Biochemist: The site on this LysR family transcriptional regulator from Neisseriales mixes exposed backbone, greasy patches and charged side chains. How does a minibinder cover such a surface without stranding polar groups away from water?

The target is: MKRTCPSIHELLAFEAVSRHLSIAQAADELCVTPSAVSRQISGLERFVGIRLLARHGRRFTLTHAGRLYLQRIQPALLALENATLDLIDGPQGGGTLSLASVPTFTTKWLIPRLSDFSRLHPGITLAFHRHVSGKQAQPIDVDAAIRYGNGVWPGVVSESITLRRFLLVGPPQGVDGMAPPRNPADLARQTVLQHQGEPSLWTEWAQIMQVPDLVPRPGPRFEHFGSLIRAVEAGMGYALVPVCLIEEELEQGRVAEPFPSAAILAQGHYLCYRPEQLESPVFEAFRSWILEEGARRRM

The starting binder, of 82 residues, is: SPDFELEKKTSNKILDLVMEFVEAGDESKFQELQDKIAPIIREAAKHGIIAEVYLEGNVLNVIIQLIKDGKIKDNLRLQFVL

A model of the two together, with the target as the first chain:
Amino acid sequence: MKRTCPSIHELLAFEAVSRHLSIAQAADELCVTPSAVSRQISGLERFVGIRLLARHGRRFTLTHAGRLYLQRIQPALLALENATLDLIDGPQGGGTLSLASVPTFTTKWLIPRLSDFSRLHPGITLAFHRHVSGKQAQPIDVDAAIRYGNGVWPGVVSESITLRRFLLVGPPQGVDGMAPPRNPADLARQTVLQHQGEPSLWTEWAQIMQVPDLVPRPGPRFEHFGSLIRAVEAGMGYALVPVCLIEEELEQGRVAEPFPSAAILAQGHYLCYRPEQLESPVFEAFRSWILEEGARRRM
Amino acid sequence: SPDFELEKKTSNKILDLVMEFVEAGDESKFQELQDKIAPIIREAAKHGIIAEVYLEGNVLNVIIQLIKDGKIKDNLRLQFVL
Repeated sequence: MKRTCPSIHELLAFEAVSRHLSIAQAADELCVTPSAVSRQISGLERFVGIRLLARHGRRFTLTHAGRLYLQRIQPALLALENATLDLIDGPQGGGTLSLASVPTFTTKWLIPRLSDFSRLHPGITLAFHRHVSGKQAQPIDVDAAIRYGNGVWPGVVSESITLRRFLLVGPPQGVDGMAPPRNPADLARQTVLQHQGEPSLWTEWAQIMQVPDLVPRPGPRFEHFGSLIRAVEAGMGYALVPVCLIEEELEQGRVAEPFPSAAILAQGHYLCYRPEQLESPVFEAFRSWILEEGARRRM
Repeated sequence: SPDFELEKKTSNKILDLVMEFVEAGDESKFQELQDKIAPIIREAAKHGIIAEVYLEGNVLNVIIQLIKDGKIKDNLRLQFVL
């Protein structure tokens, strides 16, 4: 069969120049000379009979045909690279782990640590699916889930990732011109923001703080801790939040703990999996890493 | 190592933008995502950090590699099922 396809070197040169808009920078990336890159571009344009790049002095731009062609070849080049990496990293040292993870924990805690994971396990691909909400069962096509709750879900083993520490936080200057509360009882005069998924959080905290009769002023409810934290930053009120989700904001002074408020509560982030998942070396590598990372005290 | 720290910083920048796109749930915004990450990718490439972000069906793929002396020294591979 005769195939109509430019050389891989021609396609790589075109793709790199399209990103850099510079032959010199593309050559640096590809570890070849600028003249080699220029020759590959000329060869490609000769092969297809169409100009893909236009020169305007020192600048390059994609022609209309070049833009359309790039949109088609870029996924193809990446697919070839991924197929090669999958072969090299395949079943002996790698594989794909499918996760459903709550968004705020994923964004604020997990993702900033993933480069450390990739250094230890370069052959493992983490595939993020939609998170599993409420009391719903973990989907069959998900190897593990990271969930917020009390650690009890149907059909899975659950292991606490973090120390389940919560802090009361608010804007450093207070809310609506009122000074920050100096003790737990002062919260009765303050607006509190609530996480919609767990209404007992304040009751448990109030017991630990020895103010069981505390009835805070109700404020807005938030489905996600991410939105709740942004509302605190915006000056809307005070909130109980997991320490693992607010470390950056505390360090940067965007929120503050107005008085000693730390409590270990029953709610937290859990790694959830069916027991047979422990037979997977890919899962066991991730499990061991995330539990060790979560046990590490940062604050 | 300075190379691993730069890779981590680059990865965090790209993944912040990726997570905004994923959470928005609007695949029509993919070109906008590509436009935002392009200068980050371009700068990173000067330091041997090659990043690739592409859609394959409903799966957003993110690959970030540290390449030194022609060898892959780190290889972060993530997928986001949209």

Structural biologist: All structures and binding outcomes here are computed predictions, not measurements. Initially, binder R77, Q79 and V81, in strand 3, pair through their backbones with target L126 and F128. Binder L76 and L78 cover target L114, while the binder's first helix lies against target T107, I111 and S115. This design is our baseline until a variant beats it.

Biochemist: What happens in the first trial, with Y54F and D74T?

Structural biologist: The variant scores far below the baseline. Originally, binder Y54, in strand 1, rests on target L78, and binder D74, in strand 3, hydrogen-bonds to target S118 and the R119 backbone. The variant has no reliable placement, so there are no new contacts to compare, and neither substitution can be singled out.

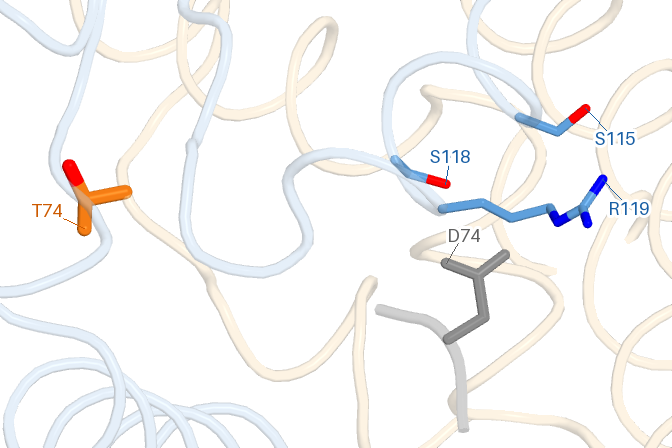
D74T near target S115, S118 and R119, with the variant laid onto the earlier pose, the old side chain gray, the new one orange and target residues blue. In every panel, a dashed line is a polar contact in that particular model; the text follows the consensus of the predictions, so the two can differ.

Biochemist: And D74F alone?

Structural biologist: It is a better predicted binder and becomes the baseline. The aspartate's hydrogen bonds give way to a ring lying against target S115, S118 and R119, and binder E7 gains a hydrogen bond to S115. Covering this surface, including the carbon stem of the arginine, may be worth more than polar bonds that compete with water.

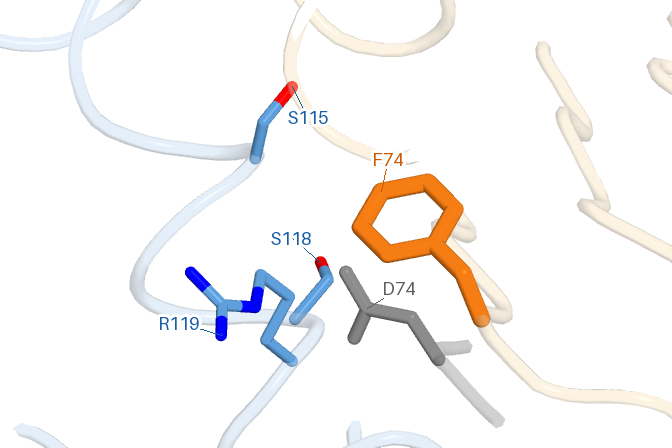
D74F beside target S115, S118 and R119.

Biochemist: How do M19I and Q79E fare?

Structural biologist: They come out behind in the prediction. In helix 1, binder M19 reaches target T107 and I111, whereas isoleucine reaches only T107, and binder E23 loses its hydrogen bond to T107. Glutamate at 79 keeps the backbone pairing and the contacts with target T125 and A127. The visible losses point toward the shorter, branched isoleucine, but the new charge could also matter.

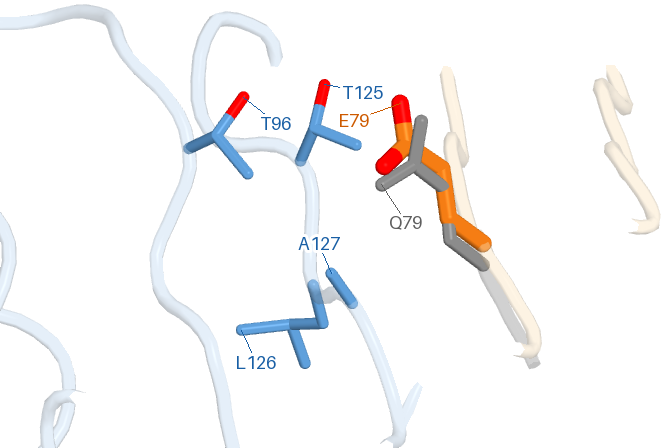
Q79E with target T96, T125, L126 and A127.

Biochemist: What about I63L, in strand 2?

Structural biologist: It scores level with the baseline, so I63 stays. Both side chains touch target L78, which suggests this hydrophobic contact tolerates either branching pattern.

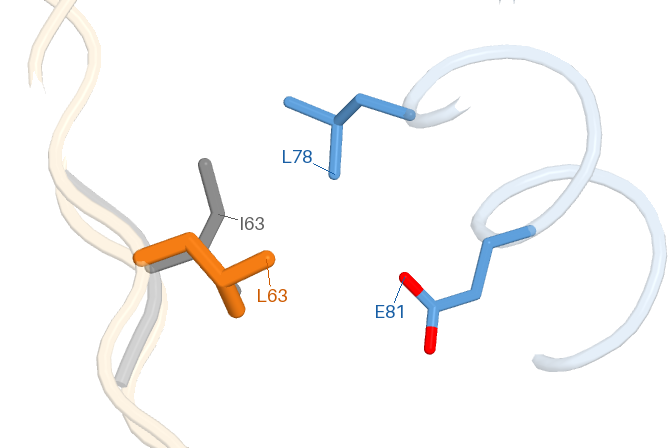
I63L near target L78 and E81.

Biochemist: Suppose strand 3 takes N75D and R77Q.

Structural biologist: That is a poorer predicted binder. Binder N75 hydrogen-bonds to the backbone of target P122, while aspartate only grazes P122 and S118. Glutamine at 77 retains the strand pairing and hydrogen-bonds to target T125, but gives up the arginine's bond to target N82, and the binder shifts. Losing asparagine's donor group or arginine's reach could each be responsible.

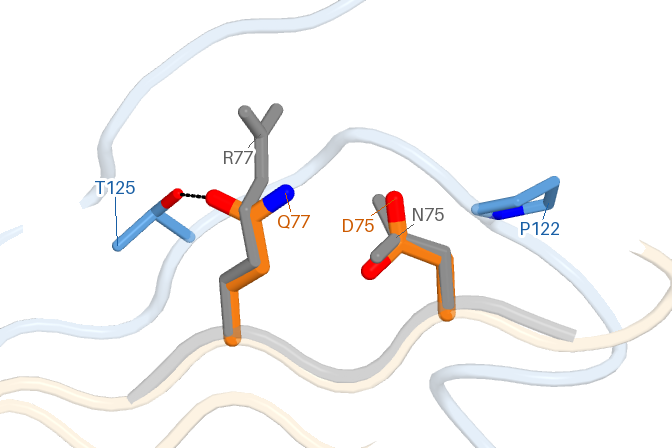
R77Q and N75D with target P122 and T125, the old binder laid onto the new pose.

Biochemist: What does K8H do in helix 1?

Structural biologist: It scores below the baseline. Histidine still touches target S115, but the lysine's salt bridge to target D116 disappears. Histidine is shorter and mostly neutral, so I infer that this position benefits from a positive charge on a long side chain.

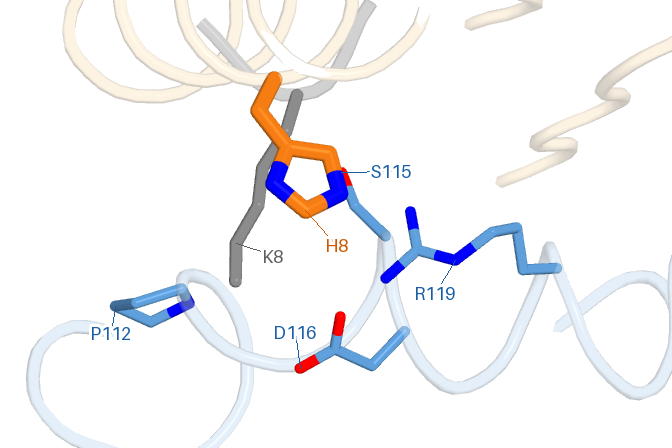
K8H among target P112, S115, D116 and R119.

Biochemist: And histidine in strand 3, with L76H?

Structural biologist: It comes out far behind in the prediction. Binder L76 sits against target L114 and S118, whereas the histidine variant cannot be placed with any certainty. A polar ring probably suits this spot poorly, since it must shed water to lie against a leucine.

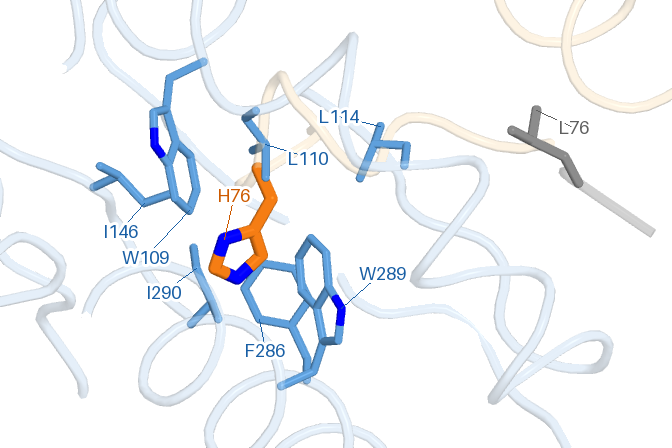
L76H laid onto the earlier pose, with target W109, L110, L114, I146, F286, W289 and I290.

Biochemist: What if L76H comes with F80I?

Structural biologist: That pair also scores far below the baseline. Here histidine does touch target L114 and hydrogen-bonds to S118. Further along the strand, binder F80 spans target I111 and F128, but isoleucine merely brushes F128, and binder L78 trades target L114 for F128. The hydrophobic cover looks disrupted, although L76H is already so costly alone that the share of F80I is unclear.

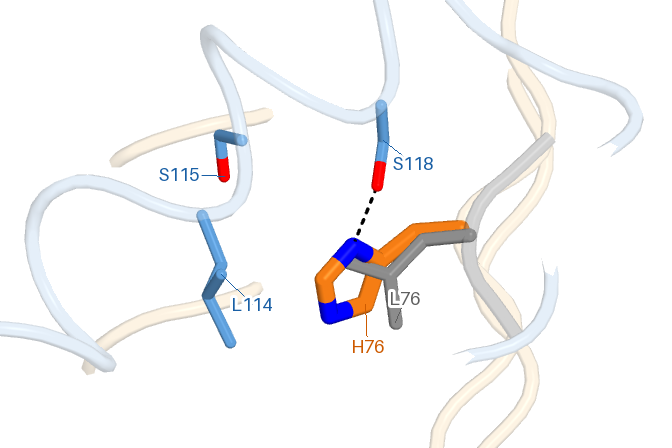
L76H beside target L114, S115 and S118.

Biochemist: How does the trial with F4I and L76F go?

Structural biologist: It yields a poorer predicted binder. Isoleucine at 4, in helix 1, still meets target R119, and phenylalanine at 76 still meets L114 and S118. However, binder K8 loses contact with target S115, and binder N75 loses its bond to the P122 backbone. The bulkier ring may displace its neighbours, but F4I could contribute too.

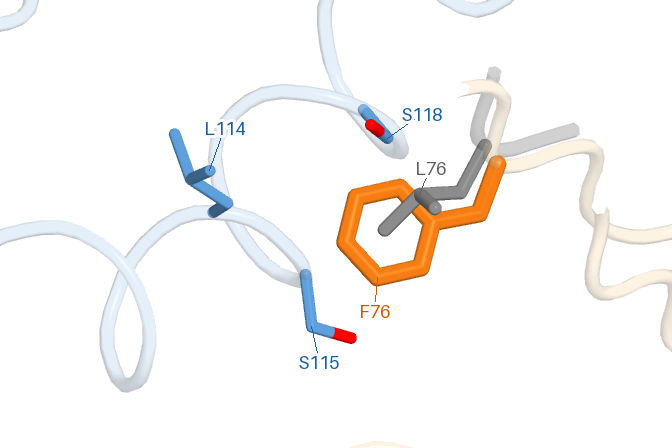
L76F beside target L114, S115 and S118.

Biochemist: What about Y54V with F74Y?

Structural biologist: The prediction is about even, and the baseline stands. Valine keeps the old tyrosine's contacts with target P75 and L78 and adds target Q74. Tyrosine at binder position 74 covers the same residues as phenylalanine and hydrogen-bonds to target S115. Binder R42 and N61 also pick up target L21 and L78, respectively, while binder N75 loses its bond to P122. Gains and losses may simply cancel.

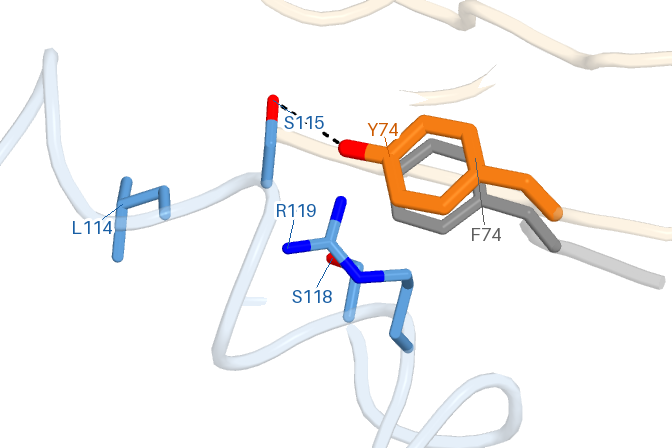
F74Y with target L114, S115, S118 and R119.

Biochemist: And M19L together with K46D?

Structural biologist: This variant comes out behind in the prediction. Leucine keeps methionine's contacts with target T107 and I111, and position 46, in helix 2, only skims target H20 and Q25 with either charge. Binder E52 gains contact with target L78, and binder R77 a salt bridge to target D86, yet the bond from binder E23 to T107 is lost again. Both replacements of M19 coincide with that loss, hinting that flexible methionine helps seat the helix, though neither is tested alone.

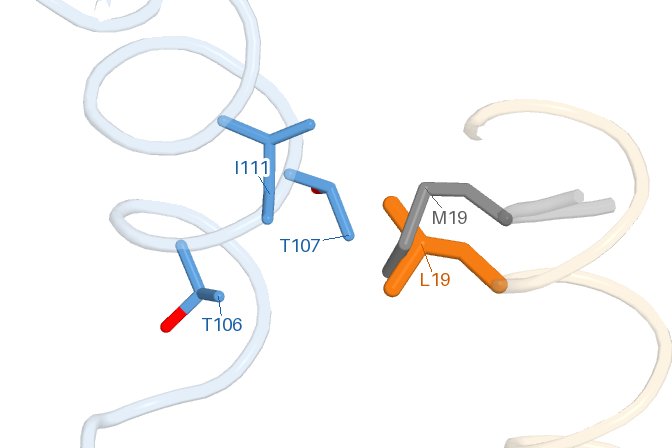
M19L near target T106, T107 and I111.

Biochemist: What comes of A51I and F74M?

Structural biologist: They score about the same as the baseline and are not kept. Position 51, in strand 1, makes no lasting target contact with either residue. Methionine at 74 covers target S118 and R119 but not S115, which binder K8 also leaves. A sizeable, largely nonpolar side chain seems sufficient at 74, even without a ring.

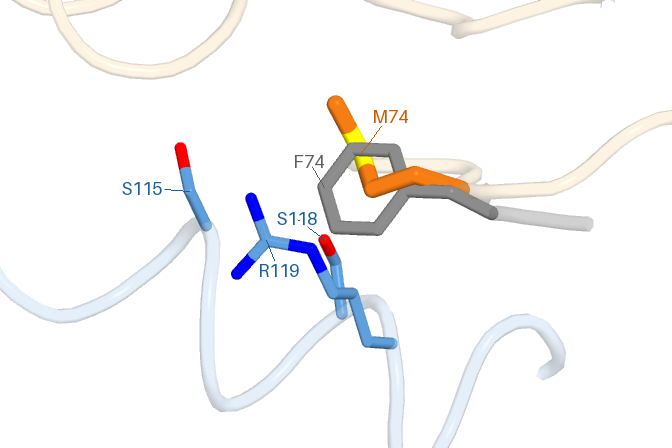
F74M beside target S115, S118 and R119.

Biochemist: How about E7F and F30L?

Structural biologist: The pair scores above the baseline, and both substitutions are carried forward. In helix 1, phenylalanine at 7 lies against target S115, replacing the glutamate's hydrogen bond. Binder F4 gains target S115 and D116, while binder F74 withdraws from S115 and S118. Position 30, in helix 2, has no persistent target contact before or after. Closer nonpolar cover of the target helix is a plausible explanation, but an indirect effect of F30L cannot be excluded.

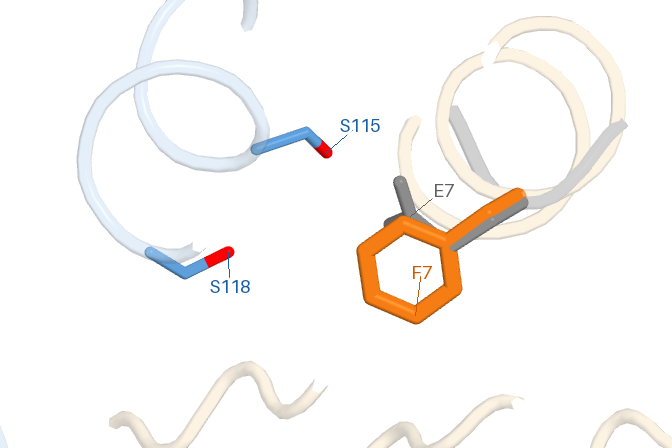
E7F near target S115 and S118.

Biochemist: And A45K, in helix 2?

Structural biologist: Predicted binding is essentially unchanged, so alanine stays. It hardly reaches target H20, whereas lysine lies against target R19, a like charge. Binder R77 gains a hydrogen bond to target T125, and binder Y54 loses target L78. The extra reach brings no evident net benefit.

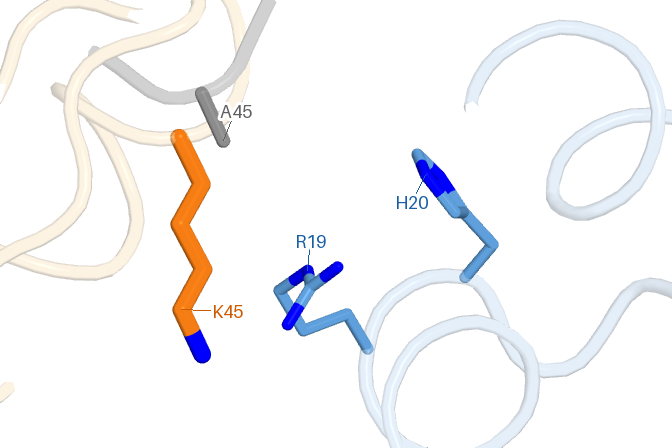
A45K beside target R19 and H20.

Biochemist: Which design is best overall?

Structural biologist: The one carrying D74F, E7F and F30L. It is a far better predicted binder than the start, with a confidently modelled interface.

Its sequence is: SPDFELFKKTSNKILDLVMEFVEAGDESKLQELQDKIAPIIREAAKHGIIAEVYLEGNVLNVIIQLIKDGKIKFNLRLQFVL

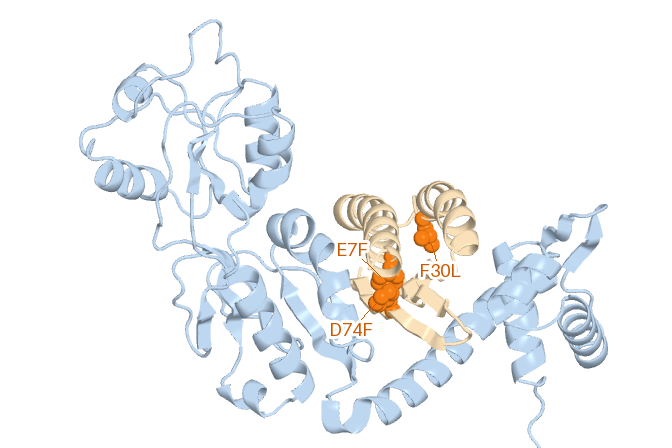
The whole final complex, with the target pale blue, the binder pale orange and side chains that differ from the start as orange spheres.

Biochemist: So what does this target want from a binder?

Structural biologist: The predictions favor a strand whose backbone pairs with target L126 and F128 through binder positions 77, 79 and 81, with hydrophobic L76, L78 and F80 covering target I111, L114 and F128. Around target S115 to R119, they favor large nonpolar side chains, with phenylalanine at binder positions 4, 7 and 74, although only the gain at 74 is isolated.

They also favor well-placed polar partners: binder K8 for target D116, N75 for the P122 backbone, R77 for E81 and N82, and E23 for T107, with M19 alongside. Binder positions 45 and 63 look more tolerant. The clearest things to avoid are histidine in place of L76 and loss of the salt bridge from K8. Branched replacements for M19, a phenylalanine at 76 and the Y54F and D74T pair also deserve caution, though that evidence comes from combined substitutions.